The target is a YCII-related domain-containing protein from Janthinobacterium sp. AD80: MNDYIIFMHDDTETPVDVATPAWDSYFAMLRASGRFCGGSSIDAGVCVHRSGQAREVTPHLSGYIRVQAESIDDAKRLLIGNPVLNAGGTLEIRELPQD

The starting binder is an antibody Fv: VH: EVQLVESGGGLVQPGRSLRLSCAASGFTIGRSTMHWVRQAPGKGLEWVSGISSRRGTTDYADSVKGRFTISRDNAKNSLYLQMNSLRAEDTALYYCAKYSLFSADDGGARDYWGQGTLVTVSS VL: DIQMTQSPSSLSASVGDRVTITCRASQSVDISLNWFQHKPGKAPKLLIYGADVLASGVPSRFSGSGSGTDFTLTISSLQPEDFATYYCQQRYEITPLTFGQGTKLEIK

This is the structural model for those sequences.
């Protein structure tokens, strides 16, 4: 099993509100899978650079989850029912190395 | 840390108006679904109004429709409740509330509430 | 609107007792049902979300169950600090968020 972080980007052109049942249902599936390792919403922030000239924060980033899976293809199965994906947003899967 | 601070309550006569404010810190109010909830003396909690996170769609309890208006000001990171044509039954402690669908290390849901601001509608 | 009905409206119990409070929705809310504890002079505190998930920092003596229309909050061994009013709340819709009428728990 490998560790993955999945960033959720609310990058749709048309704003979509997601109702609580979609989130409750998705997290119930994640908890039942035994593969859910936590997550959080992501809000405003700043970037810091020693020069004092920093880039802006990544736009539309709204949250992340962490999961265990055998591969990226296996991790994609845990996206089924994800409310951000279903609303037309983008999910970005990254592996977290264990060493 | 997330904080919500209500203000603007007071004693008013029936038929008059008040505007409640809720100052938010520790999160971006324009990216959150926000609610007003009230509790009349000796009564339970009653949802009053909400504004959705993305579309900014507003909704109201039947008891306040046409009299109350929820709004937000993203520049001030603040939520408002304009209360017109106040009635004695609007007397209550008014809370500002935010539901976070998942937060903290475990991805668990959180509710955030202010301390409430008291509105008394009396002759 | 989805109406939430709690039972009982009030009860008295002793420290150490097992206490059960029920909530019925007028239509299915799936698992999107929360339980709150509310003490005088404080903001409501989330105990249970998603029908059966314990909120962070809530003692394990609290538990929730149910789906659809019928839900239960259980306190397995009542403590003195559990004196409060308890509310169920549906979150099935973005709005409105309707509450039950409350259950007042008094410690003998």
């Amino acid at each position: 099993m490998n560790d993955y972080i999945i960033f959720m980007h609310d990058d749709t052109e048309t704003p979509v509100d997601v109702a609580t049942p979609a989130w409750d249902s998705y997290f119930a599936m994640l908890r039942a899978s035994g593969r859910f390792c936590g997550g959080s919403s992501i809000d405003a922030g700043v970037c810091v650079h020693r020069s004092g000239q920093a880039r802006e924060v990544t736009p539309h980033l709204s949250g992340y989850i962490r999961v265990q899976a055998e591969s990226i293809d296996d991790a994609k199965r845990l996206l089924i029912g994800n409310p951000v994906l279903n609303a037309g947003g983008t999910l970005e899967i990254r592996e977290l190395p264990q060493d | 840390e997330v904080q919500l601070v209500e203000s603007g309550g007071g004693l008013v006569q029936p038929g008059r108006s008040l505007r409640l404010s809720c100052a938010a810190s520790g999160f971006t109010i324009g990216r959150s679904t926000m609610h007003w909830v009230r509790q009349a003396p000796g009564k339970g909690l009653e949802w009053v109004s909400g504004i959705s996170s993305r579309r900014g769609t507003t909704d109201y309890a039947d008891s306040v429709k046409g009299r109350f208006t929820i709004s937000r000001d993203n520049a001030k990171n603040s939520l408002y409740l304009q209360m017109n044509s106040l009635r004695a039954e609007d007397t209550a402690l008014y809370y500002c509330a935010k539901y976070s669908l998942f937060s903290a290390d475990d991805g668990g849901a959180r509710d955030y509430w202010g301390q409430g601001t008291l509105v008394t509608v009396s002759s | 609107d989805i109406q939430m009905t709690q039972s009982p409206s009030s009860l008295s119990a002793s420290v150490g007792d097992r206490v059960t409070i029920t909530c019925r929705a007028s239509q299915s809310v799936d698992i999107s049902l929360n339980w709150f504890q509310h003490k005088p002079g404080k903001a409501p505190k989330l105990l249970i979300y998603g029908a059966d998930v314990l909120a962070s920092g809530v003692p394990s003596r609290f538990s929730g169950s149910g789906s659809g229309t019928d839900f239960t909050l259980t306190i397995s061994s009542l403590q003195p600090e559990d004196f409060a009013t308890y509310y169920c709340q549906q979150r099935y819709e973005i709005t409105p968020l309707t509450f039950g009428q409350g259950t007042k728990l008094e410690i003998k």

The site spans a loop around D17, a helix carrying P21, W23, D24, F27 and R31, and a strand from G38 to S41 leading toward D43. Target residues have no prefix; H: and L: mark the antibody's heavy and light chains, each numbered sequentially. All structures and binding changes here are computed, not measured.

Q: In round 1, what's the binding outcome of H:L101V with H:S103L?

A: No meaningful shift is predicted. In CDR-H3, the shorter valine keeps W23 but loses T20, while the new leucine only grazes the strand. H:D105 gains a backbone hydrogen bond with G39, perhaps compensating. The starting design remains the running best.

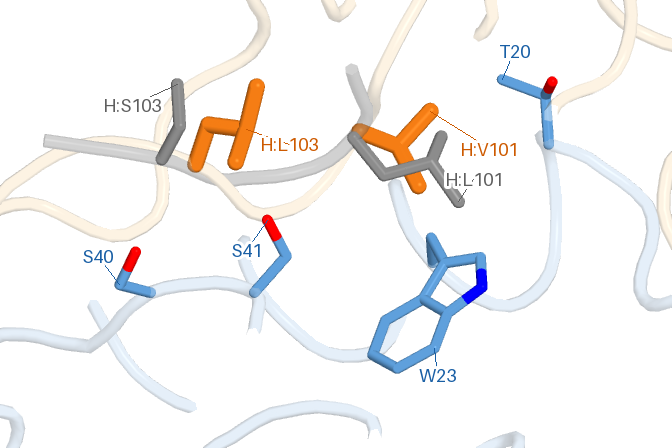
H:L101V and H:S103L beside T20, W23, S40 and S41, with old side chains gray, new ones orange and target residues blue. Each close-up shows one of several predicted models, with close polar atoms joined by dashes; the discussion ignores those that don't recur across predictions.

Q: Could round 2's H:R54A and H:F102L weaken the interaction?

A: Unlikely; they are predicted to strengthen it, and both join the running best. Alanine gives up a salt bridge with D10 but keeps its loop contacts. Leucine loses packing against M8, W23 and S41, stays against F27, G39 and S40, and gains a backbone hydrogen bond with S41. A smaller side chain may let the backbones meet, though neither mutation is tested alone.

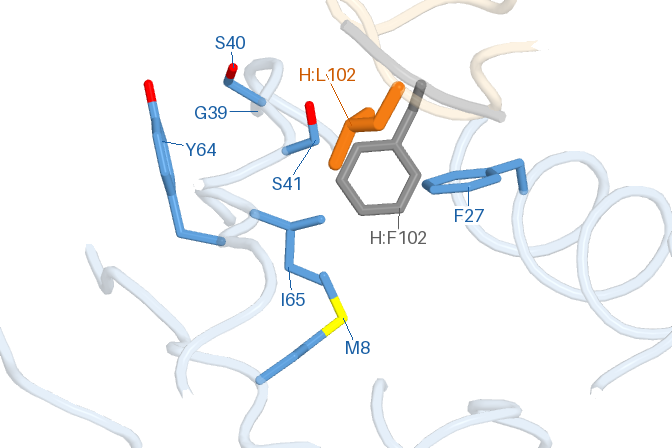
H:F102L among M8, F27, G39, S40 and S41.

Q: How would you characterise round 3, H:D111W with L:L33F?

A: Favourable: predicted binding improves, and both are carried forward. Neither position contacts the target steadily, before or after. Elsewhere, H:T33 and the H:S53 backbone take over hydrogen bonding to D17 from H:S52, H:T33 meets A19, and H:A54 leaves P15 and V16. The aromatics may act indirectly by repositioning the antibody's loops.

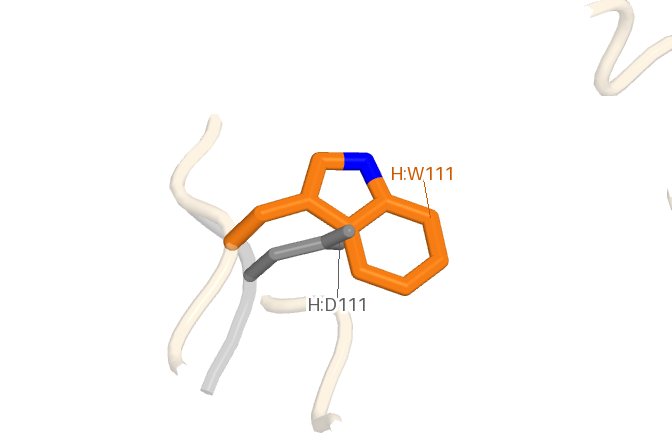
H:D111W, with no target residue near enough to draw.

Q: Round 4, H:G107L with L:Y49D: good idea or bad idea for binding?

A: Bad idea; predicted binding drops. Leucine rests against G38, where glycine only brushed the surface. But the framework aspartate, replacing a tyrosine that skimmed R31, sits near the equally negative D24. Repulsion may outweigh the added packing.

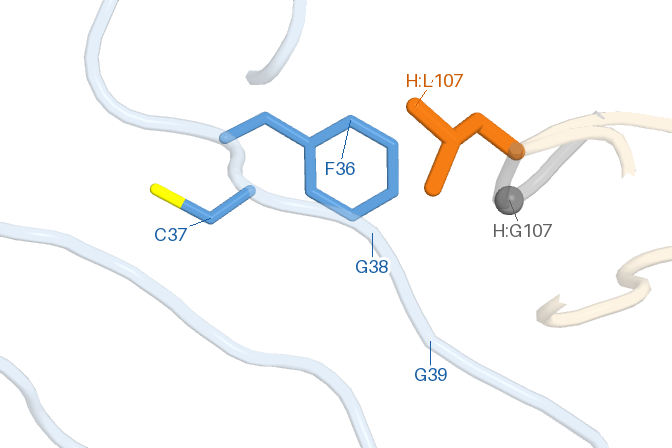
H:G107L beside F36, C37, G38 and G39.

Q: Suppose round 5 swaps in H:S103K and L:Y92K. Would that be an upgrade?

A: No, a predicted downgrade. H:K103 hardly engages the strand, much like serine, while L:K92 gives up tyrosine's packing against P21. Aromatic rings sit well on proline, so that loss plausibly matters. CDR-H2 also loses hydrogen bonds to D17 and T14.

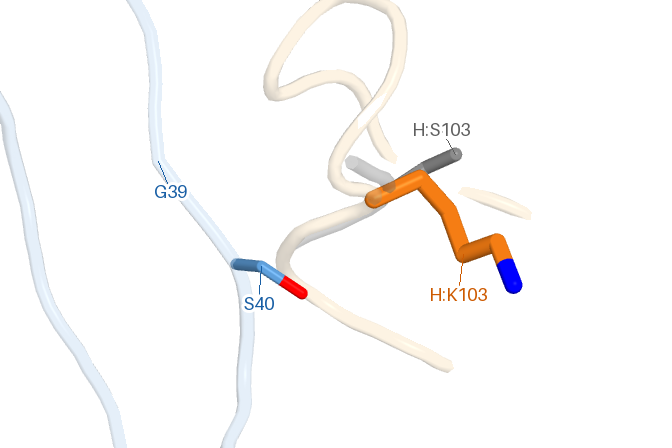
H:S103K beside G39 and S40.

Q: What comes of H:G107S with L:Y49R in round 6?

A: A large reduction in predicted binding. Serine loses glycine's faint contacts, and arginine puts a positive charge near R31. Both charges tried at L:Y49 meet a like charge, suggesting that a neutral residue suits it, although both rounds also remove the flexible H:G107.

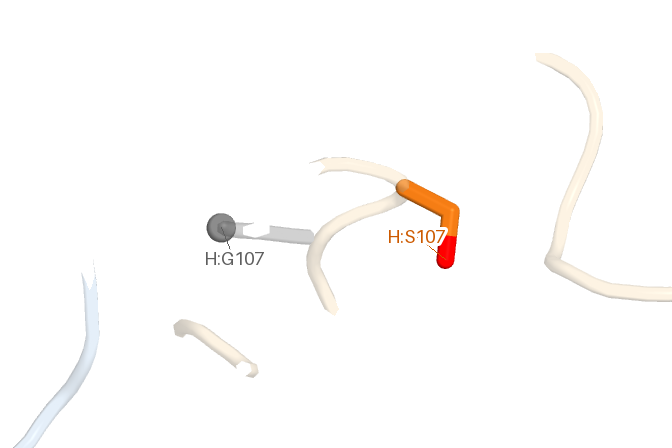
H:G107S, with the old binder overlaid on the new pose and no target residue near enough to draw.

Q: Could H:T28P and L:Y92I weaken binding in round 7?

A: Yes, that is the prediction. H:T28 hydrogen-bonds to D43 through both backbone and side chain; proline, with neither an amide hydrogen nor a hydroxyl, merely rests there. L:I92 still contacts P21, making the proline the likelier cause.

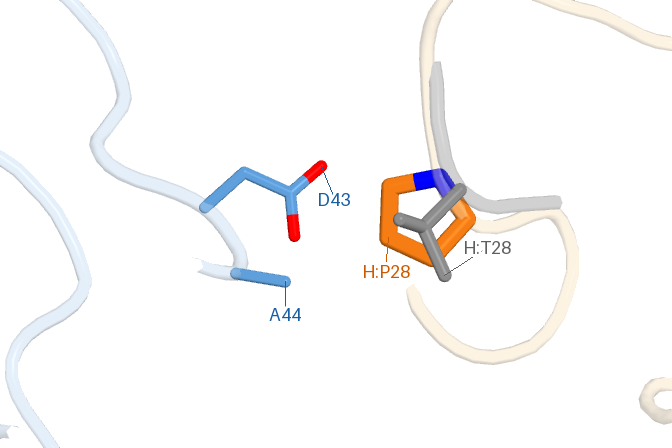
H:T28P beside D43 and A44.

Q: How would you describe the effect of H:A54Y in round 8?

A: Unfavourable: modelled binding suffers. Alanine nestles against D17 and hydrogen-bonds to it through the backbone, whereas tyrosine makes no lasting contact. H:T33 and H:Y99 also lose A19, suggesting that the ring is too bulky for this close approach.

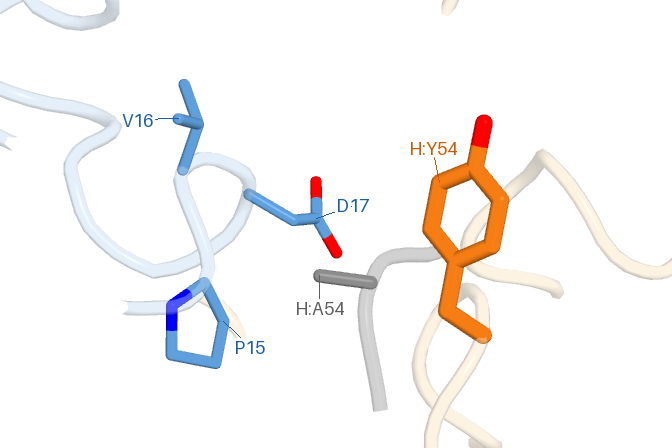
H:A54Y beside P15, V16 and D17.

Q: Round 9, L:I94A: good move or bad?

A: Bad; affinity is expected to fall. The CDR-L3 isoleucine lies across D17, A19 and T20, while alanine scarcely reaches T20. H:T33 also loses D17 and A19, so the larger side chain probably helps seat this loop between the antibody's chains.

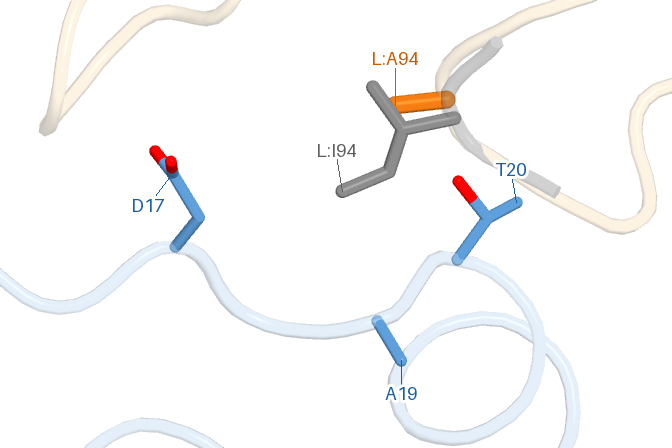
L:I94A beside D17, A19 and T20.

Q: Suppose round 10 brings in H:S52H and H:Y99T. Is that an upgrade?

A: No, it is modelled as a downgrade. Histidine, like serine, only skims D17, and the short threonine largely loses tyrosine's contact with A19. Lost reach may explain the result, though other contacts shift too.

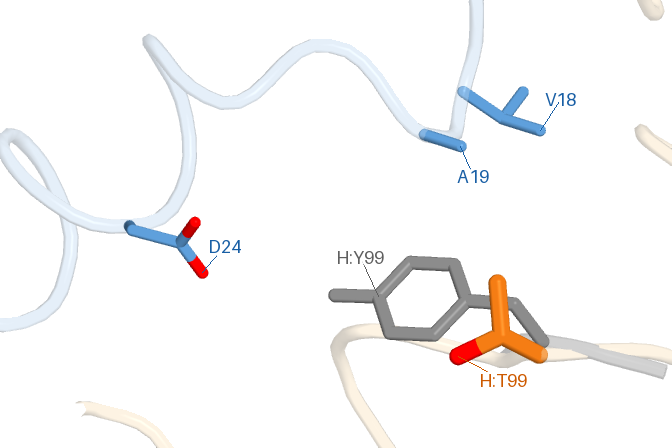
H:Y99T beside V18, A19 and D24.

Q: What's the outcome of round 11, H:L102F with H:A104S?

A: A large predicted reduction in binding. The restored phenylalanine adds packing against S41 and I65, and serine stays as marginal as alanine. However, H:R31 and H:S53 lose hydrogen bonds to the backbones of I42 and V18, respectively. With round 2, this suggests leucine fits better, though neither round isolates it.

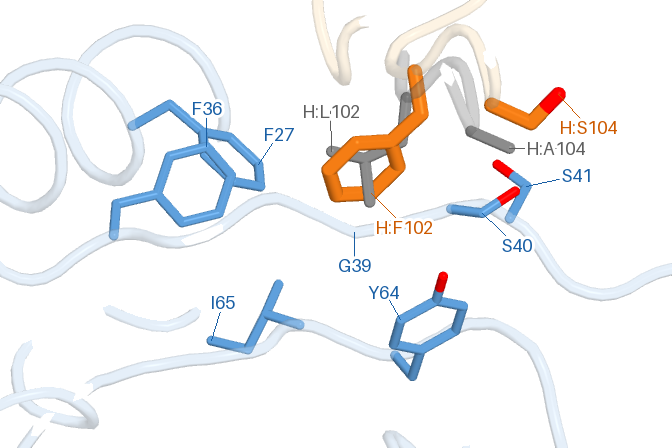
H:L102F and H:A104S among F27, G39, S40, S41 and I65.

Q: Could H:T33V weaken the interaction in round 12?

A: Yes, it is expected to. Valine has threonine's shape but lacks its hydroxyl, and both the D17 hydrogen bond and the A19 packing disappear. H:S53 also loses its bonds to D17 and V18, so the hydroxyl seems to support a wider network.

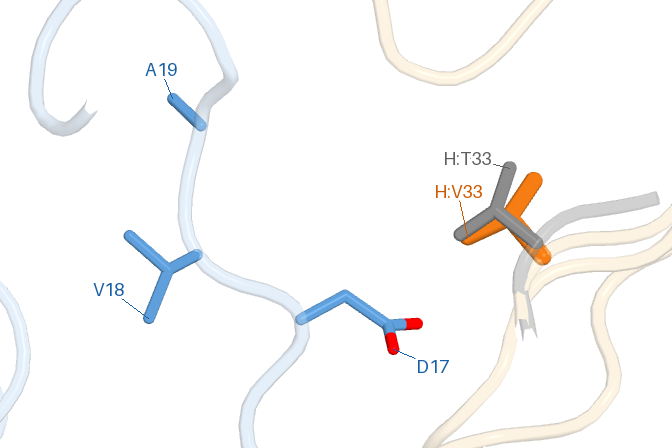
H:T33V beside D17, V18 and A19.

Q: How would you characterise H:S53M with H:L101F in round 13?

A: Unfavourable: computed binding declines. Methionine keeps the backbone bond to D17 but cannot replace serine's hydroxyl bonds to D17 and V18. Phenylalanine keeps W23 while trading F27 for T20. Either change could contribute.

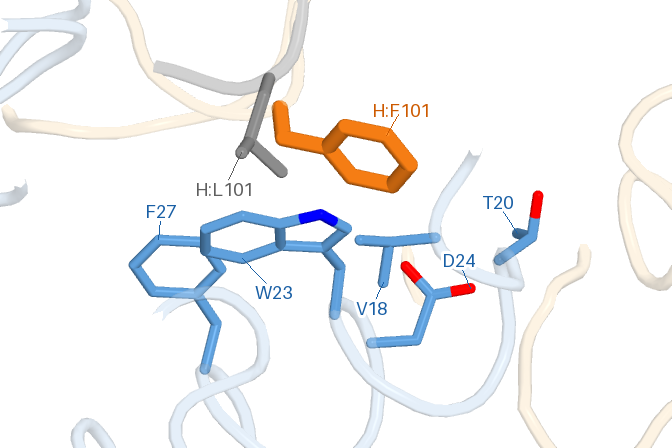
H:L101F beside T20, W23, D24 and F27.

Q: Round 14, H:S52F: good idea or bad idea?

A: Neither, really. Predicted binding holds steady, and the mutation is not kept. Serine only grazes D17, while the ring settles against A19. That may offset what H:T33, H:S53 and H:A54 lose along the same loop.

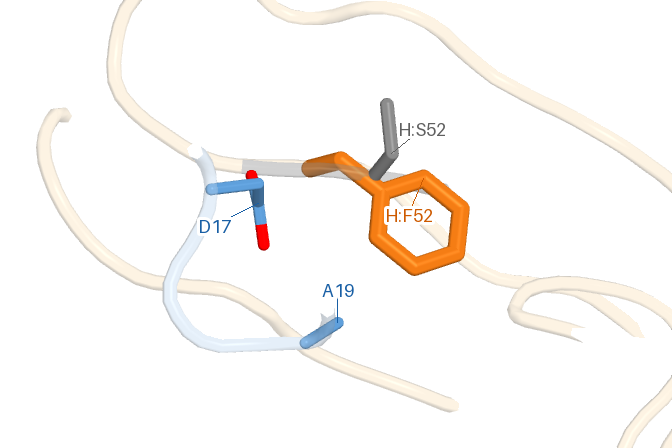
H:S52F beside D17 and A19.

Q: Suppose round 15 swaps in H:S53K and L:S32N. Would binding benefit?

A: No, a large downgrade is predicted. Asparagine keeps serine's hydrogen bond to D24 and adds contacts with P21. Lysine lies against D17 without forming a salt bridge, and the H:S53 hydrogen bonds vanish. An opposite charge appears to be a poor substitute for a well-placed hydroxyl, though L:N32 may share the blame.

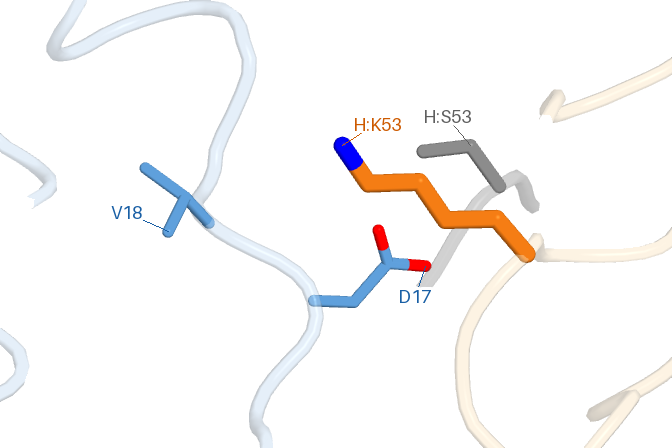
H:S53K beside D17 and V18.

Q: What happens with H:L101V and L:S32D in round 16?

A: Predicted binding falls sharply. Valine retains W23 and F27, but aspartate, although it touches P21, replaces a hydrogen bond to D24 with a like charge beside it. Since H:L101V was part of round 1's neutral pair, repulsion is the likelier cause.

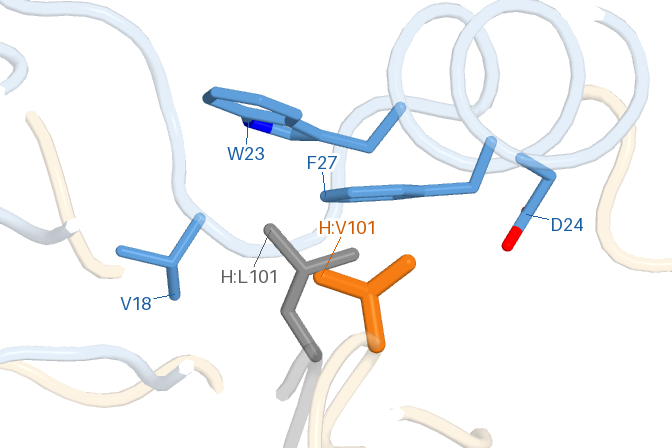
H:L101V beside V18, W23, D24 and F27.

Q: Could L:P96R weaken the interaction in round 17?

A: Unlikely; it is predicted to strengthen it, and it joins the running best. Neither residue contacts the target steadily, but nearby L:I94 gains packing against P21. Replacing the rigid proline may let CDR-L3 settle differently, though the contacts alone do not establish why it helps.

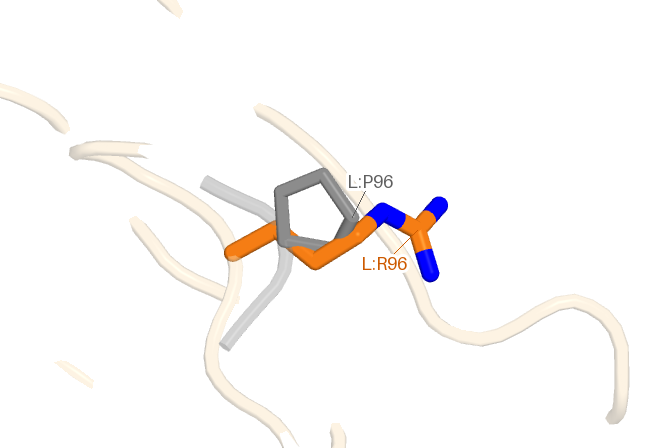
L:P96R, with no target residue near enough to draw.

The overall best design carries H:R54A, H:F102L, H:D111W, L:L33F and L:P96R. Its interface is confidently modelled, and it is predicted to bind far better than the start: VH: EVQLVESGGGLVQPGRSLRLSCAASGFTIGRSTMHWVRQAPGKGLEWVSGISSARGTTDYADSVKGRFTISRDNAKNSLYLQMNSLRAEDTALYYCAKYSLLSADDGGARWYWGQGTLVTVSS VL: DIQMTQSPSSLSASVGDRVTITCRASQSVDISFNWFQHKPGKAPKLLIYGADVLASGVPSRFSGSGSGTDFTLTISSLQPEDFATYYCQQRYEITRLTFGQGTKLEIK

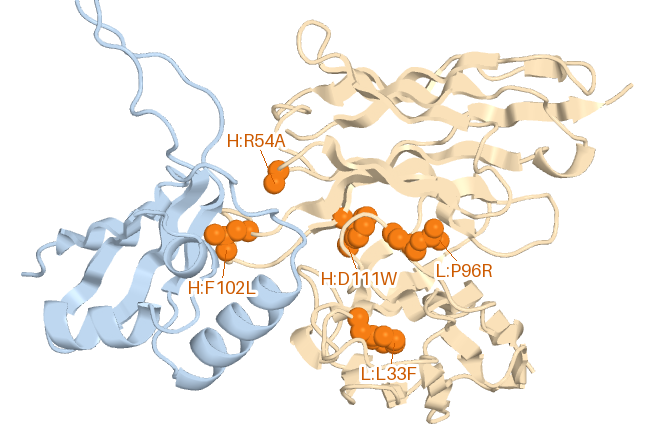
The final complex, with the target pale blue, the binder pale orange and the mutated side chains as orange spheres.

So what does this target want? Around D17, the predictions favour small residues: hydroxyls at H:T33 and H:S53, and alanine at H:A54. The larger H:Y99 and L:I94 cover the loop around A19. Along the helix, they favour hydrophobic packing from L:Y92 on P21 and H:L101 on W23 and F27, while L:S32 offers D24 a hydrogen bond and L:R91 a salt bridge. The aliphatic H:L102 links F27 to the strand, and H:T28 and H:R31 meet D43 with hydrogen bond donors and a positive charge.

The predictions also favour changes behind the interface, namely the H:W111 and L:F33 pair and L:R96. They argue against a bulky ring at H:A54, trimming L:I94 and removing the hydroxyls that hold D17. Less certainly, because those mutations came in pairs, they disfavour phenylalanine in place of H:L102 and like charges beside D24 or R31.